Mutating an antibody Fv against a Patescibacteria DUF5615 protein

The target is a DUF5615 domain-containing protein from the Patescibacteria group: MKFIADENLGIRVPKYLKSLGFDIVAVKEIAQGRLDADILDIANKEQRILITLDKDFGELVFKQKLIHSGVILLRLKDESVENKEKVLLRELKSKKKFENKFTVISDPKKGRITSQ

The starting antibody Fv is: VH: QVQLVQSGAEVKKPGSSVKVSCKASGGTLDDDAIGWVRQAPGQGLEWVGSVFPVLDVTNYARKFQGRVTITADKSSNIAYMELTSLRFEDTAVYYCARMKSAGYTVSDPDDDDYKDVWGQGTTVTVSS VL: QSALTQPPSASGSPGQSVTISCTGTYNDVGIYSDFSWYQQHAGKVPKLMIFEDSERPSGVPDRFSGSKSGNTASLTVSGLQAEDEADYYCSSIDIRDITLVFGGGTKLTVL

Structure prediction before any mutation:
């Protein structure tokens, strides 16, 4: 699977994932300042799954019907770099498929049972 | 553990409207997409549309564009489908569902269960 | 008509294997999107059996398997049991307008 990280992910998260062997590029390095529709087109042209924090990509995909090769939307209460890295690594190492899908990764709906 | 409980059967005249409710119970109508699927008597499954509460968007089958409105109210845990200008051909069982196969999914890092959830269905009969 | 074509019926004897096919239009449905399979017993709600071409939700027996080749998905039911008698629907995404499509359904009879 090939990925592209939107500007709102910063540079640390894609750099970390790339250091672990993931095929990921950052928008800041190739397309800084582009409109969201242009970013989605670039991602699709290279058959890359877009990773973003911007829910407005949902409107582009489902309302405006723009073609994509996959979108991962992060919606985490803890938006620290460390938590984004932890969550993304867990999801990307799973057997889940992200190609040609719109996937929302959010906080757990139910907490763990406390150790008592 | 989540169950979707739908409103009761309805009998409607042609040209009228119907609004079907779908309430999440045993959990919340959280970030998951709610799809609506109908099945006419003796026929197959047909997708009507979906609402994506996280994204604040809806997606409708082309056949229903302009006649259907799908909404979700996260505060009440209820999704709605309203179909207007009813025709005899709209007689069907209408299901709401949380569907993993709709090209949209919500992934929970602590919950890896990919089950869909279906409401019990609401029979809508269009009769004069 | 549906953009996904299934045979209207299939049958097998207990213990045998049956394969149900689902074929989409080229490049619009199936090739670039995943197939799913639903089981529906008479008078019951549909149940997801296969998603992402070959994955099973928890609680679905491993005698249900899915595969895809080009624009054709296959559901294989091995070790047929009487309770497998049901209608089976494939589904996928039409990439032209990002819409969900169901096949016309296959009635599986266990002889």
């Amino acid at each position: 699977m090939k990925f592209i990280a939107d500007e709102n992910l910063g540079i640390r998260v894609p750099k970390y994932l790339k250091s672990l062997g993931f095929d990921i590029v950052a928008v800041k390095e190739i397309a800084q300042g582009r409109l969201d529709a242009d970013i989605l087109d670039i991602a699709n042209k290279e058959q890359r799954i877009l990773i973003t924090l911007d829910k407005d990509f949902g409107e582009l995909v489902f309302k405006q019907k723009l073609i994509h090769s996959g979108v991962i939307l992060l919606r985490l209460k803890d938006e620290s770099v460390e938590n984004k890295e932890k969550v993304l690594l867990r999801e990307l190492k799973s057997k889940k498929k992200f190609e040609n899908k719109f996937t929302v990764i959010s906080d757990p709906k139910k907490g763990r049972i406390t150790s008592q | 553990q989540v169950q979707l409980v739908q409103s009761g059967a309805e009998v409607k005249k042609p040209g009228s409207s119907v609004k079907v409710s779908c309430k999440a119970s045993g959990g919340t109508l959280d970030d998951d997409a709610i799809g609506w699927v109908r099945q006419a008597p003796g026929q197959g499954l047909e997708w009507v549309g979906s609402v994506f509460p996280v994204l604040d968007v809806t997606n409708y089958a082309r056949k229903f564009q302009g006649r259907v409105t799908i909404t979700a109210d996260k505060s009440s845990n209820i999704a709605y489908m309203e179909l207007t200008s009813l025709r005899f051909e709209d007689t069907a069982v209408y299901y709401c569902a949380r569907m993993k196969s709709a090209g949209y999914t919500v992934s929970d890092p602590d919950d890896d269960d990919y089950k869909d959830v279906w409401g019990q269905g609401t029979t809508v009969t269009v009769s004069s | 008509q549906s953009a996904l074509t299934q045979p209207p019926s299939a049958s097998g004897s207990p213990g045998q294997s049956v394969t149900i096919s689902c074929t989409g239009t080229y490049n619009d449905v199936g090739i670039y999107s995943d197939f799913s399979w639903y089981q529906q017993h008479a008078g019951k709600v549909p149940k997801l059996m296969i998603f992402e071409d070959s994955e099973r939700p928890s609680g679905v027996p491993d005698r249900f398997s899915g595969s895809k080749s080009g624009n054709t998905a296959s559901l294989t039911v091995s070790g047929l049991q009487a309770e497998d008698e049901a209608d089976y629907y494939c589904s996928s995404i039409d990439i032209r307008d990002i819409t969900l499509v169901f096949g016309g359904g296959t009635k599986l009879t266990v002889l």

All structures and binding outcomes here come from computation, not experiment. Numbering is sequential along each chain rather than by an antibody scheme. Antibody residues are marked heavy-chain or light-chain, and unmarked residues are the target's.

The site centres on a target strand, where CDR-H3 makes backbone hydrogen bonds to Phe102, Val104 and Ser106. On one side, CDR-H2 covers a hydrophobic patch formed by Gly58, Phe62 and Phe102. On the other, the acidic stretch of CDR-H3 meets Arg90 and Lys96. The rest of the rim is also largely basic, with Lys65, Arg75, Lys97, Lys101 and Lys109.

Round 1 combines heavy-chain Leu55→Phe and Lys115→Glu. The leucine, in CDR-H2, rests on Gly58, Phe62 and Phe102, while the CDR-H3 lysine has no lasting contact. The pair is predicted to stabilize the complex and becomes the running best. The phenylalanine keeps the leucine's partners and also reaches Lys55 and Leu73, and the glutamate stays clear of the target. Fuller coverage of the patch is the likely gain, though the charge reversal may also suit this basic surface.

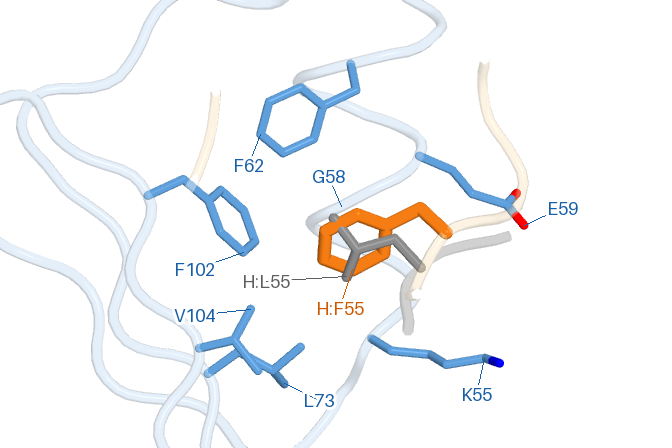
Heavy-chain Leu55→Phe, with the old side chain gray, the new one orange, and target residues including Gly58, Phe62, Leu73 and Phe102 blue. Here and below, any dashes link polar atoms that lie close in one sampled model; the description keeps to bonds found in a majority of the models.

Round 2 makes heavy-chain Phe52→Tyr, Ser107→Tyr and Asp108→Glu. The CDR-H2 phenylalanine touches Phe62. In CDR-H3, the serine pairs with the target strand, touches Ile105 and hydrogen-bonds to Glu91 and Lys96, and the aspartate contacts Lys96 and Pro108. This design is predicted to bind far more tightly, and all three mutations are carried forward. Heavy-chain Tyr107 keeps the backbone pairing and lies across Lys96, Thr103 and Ile105, while the other two new residues still touch Phe62 and Pro108. An aromatic cover over the paired strands plausibly helps, but its share cannot be separated out.

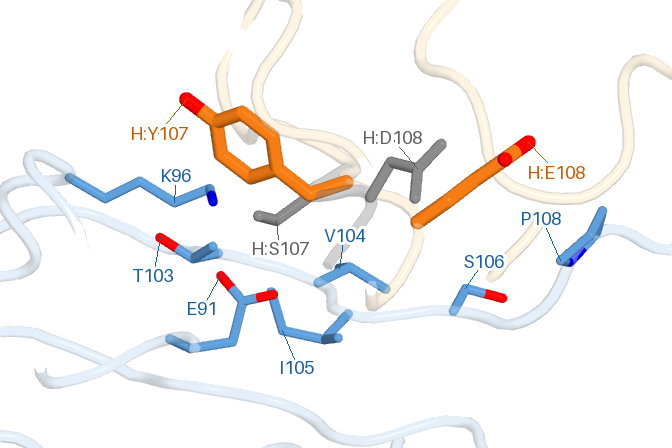
Heavy-chain Ser107→Tyr and Asp108→Glu beside target Lys96, Thr103, Ile105 and Pro108.

Round 3 tries heavy-chain Tyr52→Trp with light-chain Glu55→Lys in CDR-L2. The tyrosine sits against Phe62, and the glutamate forms a salt bridge with Lys97. The variant is expected to be a much weaker binder. The pose shifts, and neither new residue holds on to the target. The indole may be too bulky for this spot, and the lysine may be repelled by the basic rim.

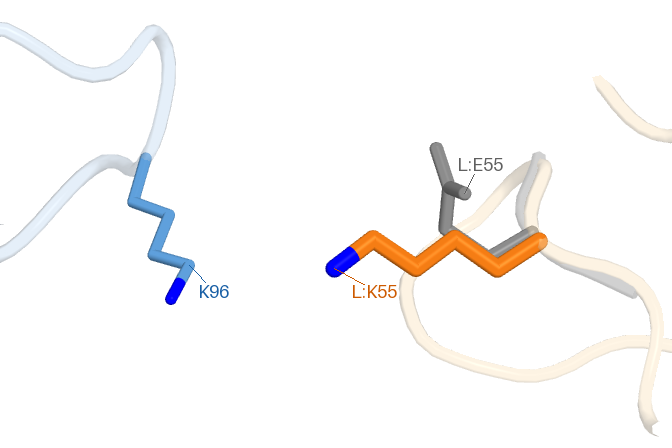
Light-chain Glu55→Lys near target Lys96, with the old binder overlaid on the new pose.

In round 4 the mutations are heavy-chain Asp31→Tyr and light-chain Asp34→Met. The first aspartate, in CDR-H1, bridges Arg75 and Lys109 and hydrogen-bonds to Ser106; the second, in CDR-L1, pairs with Lys101. Together they are predicted to destabilize the complex greatly. The tyrosine hydrogen-bonds to Arg75 and leans on Val104 and Ser106, but the methionine finds no partner. The added packing apparently cannot repay the lost salt bridges.

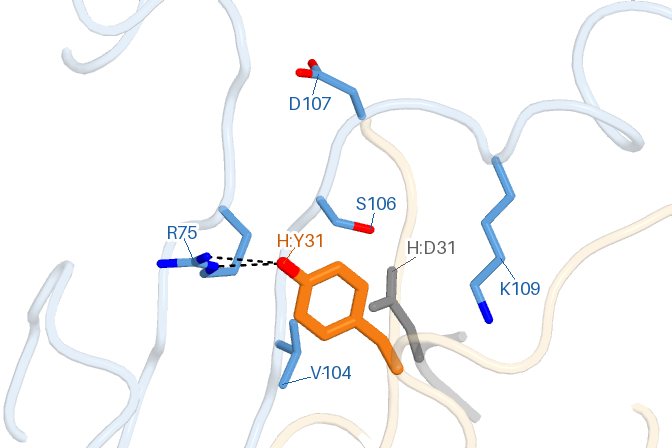
Heavy-chain Asp31→Tyr among target Arg75, Val104, Ser106 and Lys109.

Round 5 pairs heavy-chain Phe55→Tyr, in the hydrophobic patch, with light-chain Tyr32→His, at a CDR-L1 position that has no persistent contact in the running best. The design is predicted to bind far worse. The new tyrosine keeps most of the phenylalanine's neighbours but loses Leu73, and the histidine's backbone bonds to Asn100. A hydroxyl pushed into nonpolar surroundings is a likely cost, though the light-chain mutation may contribute.

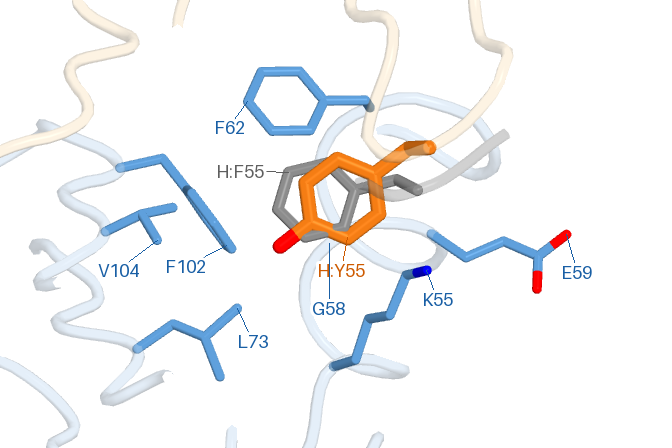
Heavy-chain Phe55→Tyr with target Gly58, Phe62, Leu73 and Phe102.

Round 6 alters CDR-H3 with heavy-chain Val106→Phe, Tyr107→Glu and Pro109→Leu. The valine touches Val104, and the tyrosine covers Lys96, Thr103 and Ile105. The proline sits against Val87 and Ile105 through Asp107, its backbone bonded to Arg90. The result is predicted to bind much more weakly. Strand pairing survives, and the phenylalanine and leucine keep similar neighbours. The glutamate loses Ile105 and gains a salt bridge to Lys96, while heavy-chain Asp112 loses its own bridge to that lysine. The loop may therefore give up an aromatic ring and the proline's rigidity for no net gain in charge pairing.

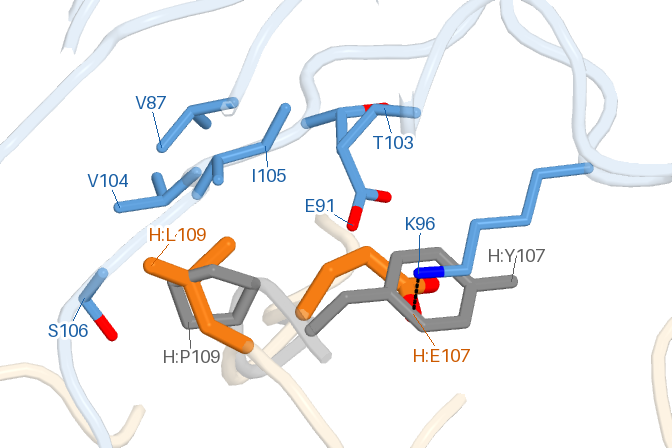
Heavy-chain Pro109→Leu and Tyr107→Glu alongside target Val87, Lys96, Thr103 and Ile105.

Round 7 introduces heavy-chain Asp111→Gln and light-chain Tyr32→Gln. The CDR-H3 aspartate only grazes Arg90 and Lys96, and the tyrosine has no regular partner. A weaker binder is expected. The heavy-chain glutamine bonds to Lys96 through its backbone, the light-chain one stays free, and heavy-chain Pro109 slips off Ser106 and Asp107. Removing a negative charge near basic residues may matter even without a direct salt bridge.

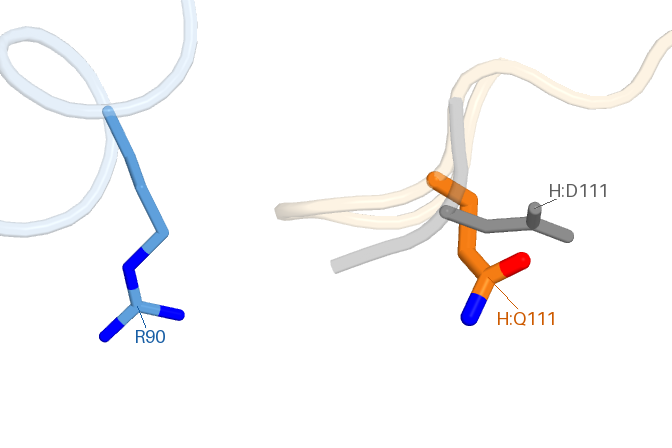
Heavy-chain Asp111→Gln next to target Arg90.

Round 8 joins heavy-chain Gly103→Val in CDR-H3 to light-chain Glu52→Val and Ser54→Ala in CDR-L2. The glycine brushes Phe62 and Phe102, the glutamate lies against Lys101, and the serine just reaches Lys97. The set is predicted to destabilize the complex. The heavy-chain valine makes a backbone hydrogen bond with Phe102, and both light-chain positions lose touch with the target. A branched residue may strain the approach to the strand, although the contacts do not single out a cause.

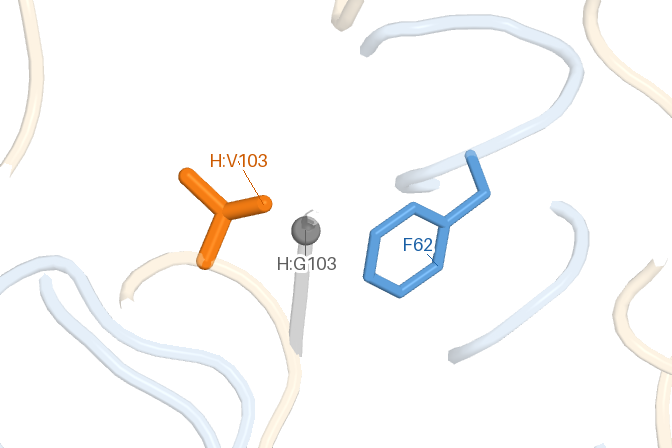
Heavy-chain Gly103→Val near target Phe62.

Round 9 makes heavy-chain Thr105→Tyr and Glu108→Asp, the latter restoring the starting residue. The threonine's backbone pairs with Phe102 and Val104, and the glutamate rests on Pro108. This variant is predicted to bind much worse. The tyrosine keeps the pairing and reaches Lys101, and the aspartate bonds to the backbone of Lys109. However, neighbouring CDR-H3 residues lose packing against Val104, Ile105 and Val87, which suggests a less well seated loop.

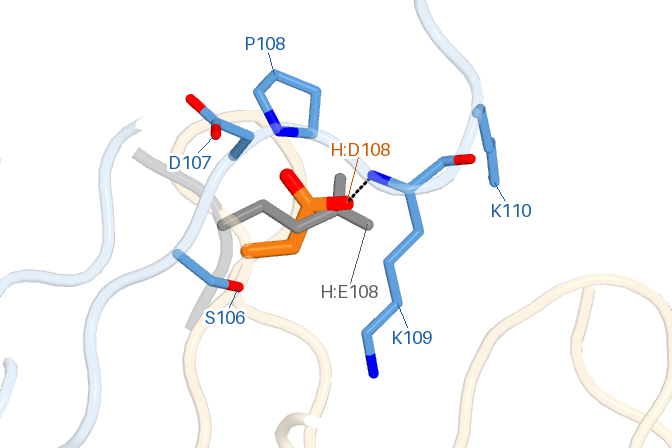
Heavy-chain Glu108→Asp beside target Ser106 through Lys110.

Round 10 is a single mutation, light-chain Glu52→Gly, removing the side chain that lies against Lys101. The design is predicted to bind about as well, and the running best stays. The glycine makes no contact, and the rest of the interface holds. This glutamate seems dispensable, so its loss alone probably does not explain round 8.

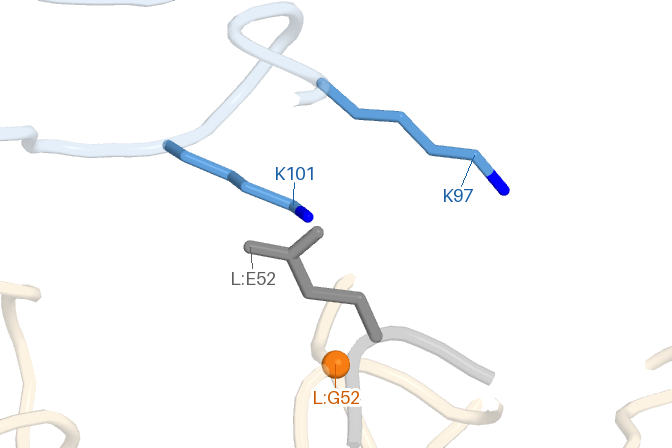
Light-chain Glu52→Gly with target Lys97 and Lys101.

Round 11 tests heavy-chain Glu108→His, where the glutamate touches Pro108. The predicted stability of the complex is essentially unchanged, and the mutation is not kept. The histidine bonds to the backbone of Asp107 and lies against Lys109, while heavy-chain Pro109 trades some partners for others. A negative charge does not appear essential here.

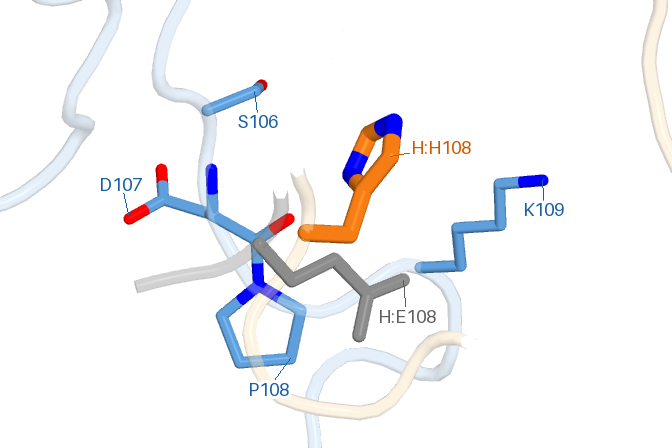
Heavy-chain Glu108→His near target Asp107, Pro108 and Lys109.

Round 12 makes light-chain Val29→Gly in CDR-L1, where the valine has no sustained contact with the target. The design is predicted to bind more tightly and becomes the running best. The glycine makes no contact either, but light-chain Asp34 now packs against Lys101 and light-chain Glu52 bonds to the backbone of Lys97, while the heavy chain loses some contact with Val104 and Ser106. The effect is presumably indirect, perhaps a resettling of the light-chain loops.

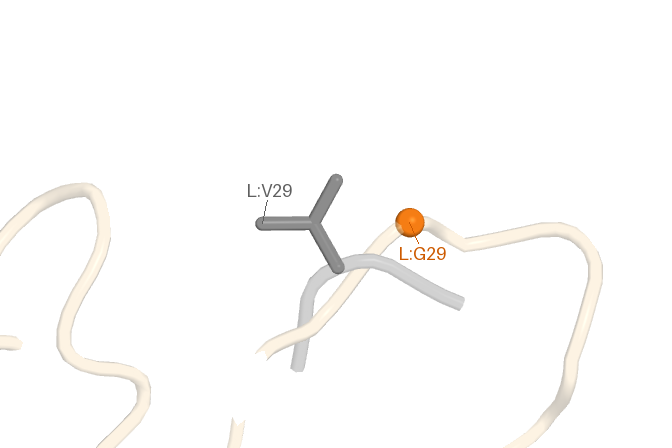
Light-chain Val29→Gly, with no target residue near enough to draw.

Round 13 takes up heavy-chain Tyr104→Phe and Thr105→Arg. The tyrosine lies on Phe62 and Phe102, and the threonine pairs with the target strand. A far weaker binder is expected. The phenylalanine adds Val104 to its partners. The arginine keeps the backbone bonds and touches Thr103, but brings its positive charge up against Lys101. Repulsion may contribute, and since tyrosine here also accompanied a loss, so may bulk. The missing hydroxyl next door remains another candidate.

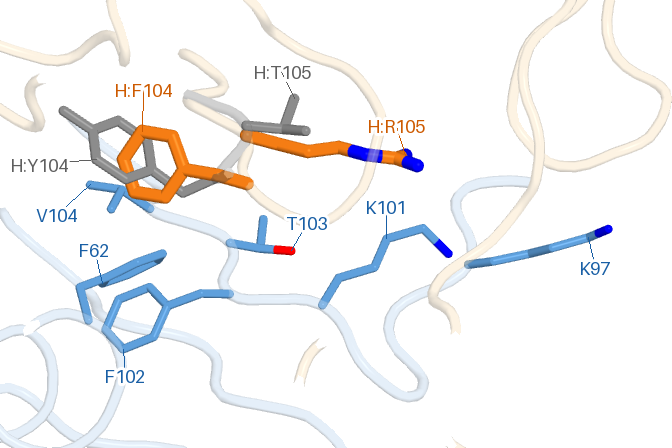
Heavy-chain Thr105→Arg and Tyr104→Phe with target Phe62, Lys101, Phe102 and Thr103.

Round 14 combines heavy-chain Asp31→Asn with light-chain Ile95→Arg. The aspartate bridges Arg75 and Lys109, and the CDR-L3 isoleucine touches Asn100. The pair is predicted to destabilize the complex severely. The asparagine retains only a hydrogen bond to Arg75, while the arginine stays on Asn100 and bonds to the backbone of His68. Asparagine preserves the shape but not the charge, so, as in round 4, the salt bridges are implicated, though the added arginine could also hurt.

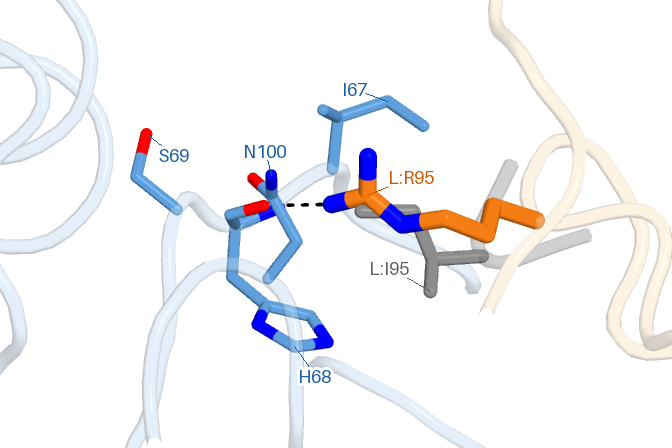
Light-chain Ile95→Arg among target Ile67, His68, Ser69 and Asn100.

Round 15 puts light-chain Ile95→Arg together with heavy-chain Val54→Leu and Gly103→Leu. The isoleucine contacts Asn100, the CDR-H2 valine contacts Arg75, and the glycine skims Phe62 and Phe102. The design is predicted to bind far more weakly. Heavy-chain Leu54 adds Val104, heavy-chain Leu103 rests on Phe62, and the arginine bonds to His68 and Asn100, so the new contacts do not explain the result. Positive charge near a basic surface and loss of the glycine's flexibility are both possible causes.

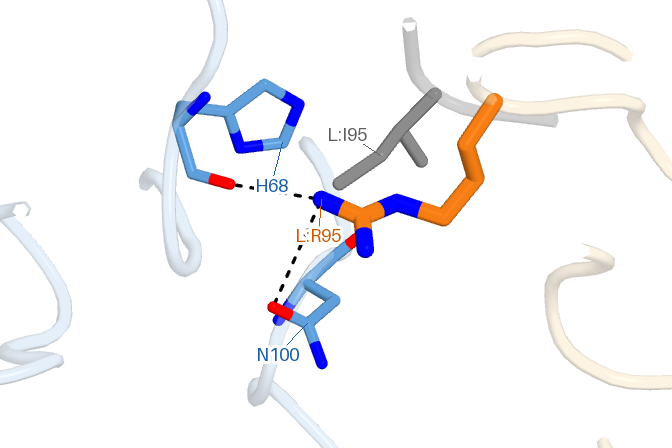
Light-chain Ile95→Arg beside target His68 and Asn100.

Round 16 combines heavy-chain Gly103→Leu and Tyr104→Phe. Both old residues face Phe62 and Phe102, the glycine only lightly. This design is predicted to bind far worse. The leucine's backbone bonds to Phe102 and the phenylalanine gains Val104, but heavy-chain Asp31 loses its salt bridge to Lys109. The loop may depend on the glycine's freedom, the tyrosine's hydroxyl or both, as neither is ever changed alone.

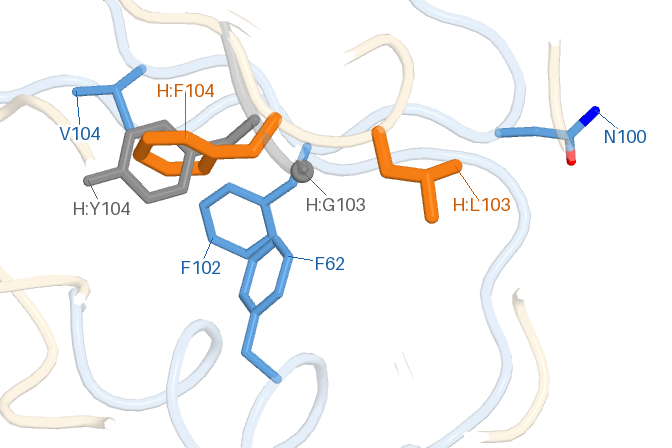
Heavy-chain Tyr104→Phe and Gly103→Leu with target Phe62, Phe102 and Val104.

The overall best is the round 12 design, which is predicted to bind far better than the start and has a confidently modelled interface. It carries heavy-chain Phe52→Tyr, Leu55→Phe, Ser107→Tyr, Asp108→Glu and Lys115→Glu, plus light-chain Val29→Gly.

Its sequence is: VH: QVQLVQSGAEVKKPGSSVKVSCKASGGTLDDDAIGWVRQAPGQGLEWVGSVYPVFDVTNYARKFQGRVTITADKSSNIAYMELTSLRFEDTAVYYCARMKSAGYTVYEPDDDDYEDVWGQGTTVTVSS VL: QSALTQPPSASGSPGQSVTISCTGTYNDGGIYSDFSWYQQHAGKVPKLMIFEDSERPSGVPDRFSGSKSGNTASLTVSGLQAEDEADYYCSSIDIRDITLVFGGGTKLTVL

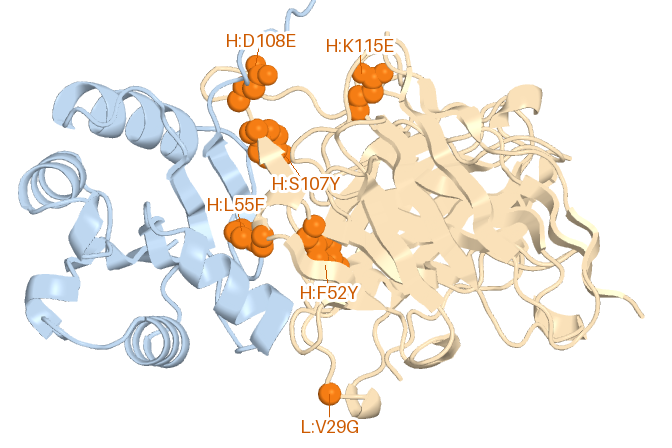
The whole final complex, with the target pale blue, the binder pale orange and the side chains that differ from the start as orange spheres.

Against this target, the predictions favor a CDR-H3 that pairs with the strand from Phe102 to Ser106, with a compact heavy-chain Thr105, an aromatic heavy-chain Tyr107 over Lys96 and Ile105, and heavy-chain Pro109 against Val87. They favor aromatic rings on the Phe62 and Phe102 patch, namely heavy-chain Tyr52, Phe55 and Tyr104. On the rim they favor carboxylates, with heavy-chain Asp31 facing Arg75 and Lys109, heavy-chain Asp112 facing Lys96, and light-chain Asp34 facing Lys101. Glycine is preferred at heavy-chain 103 and light-chain 29, while heavy-chain 108 and light-chain 52 allow some latitude.

The predictions disfavor neutralizing the bridging aspartates, adding lysine or arginine near the basic rim, and enlarging heavy-chain Tyr52, Phe55, Gly103 or Thr105, even when that creates new contacts. Most of these preferences come from mutations made together, so they are firmer as a pattern than at any single position.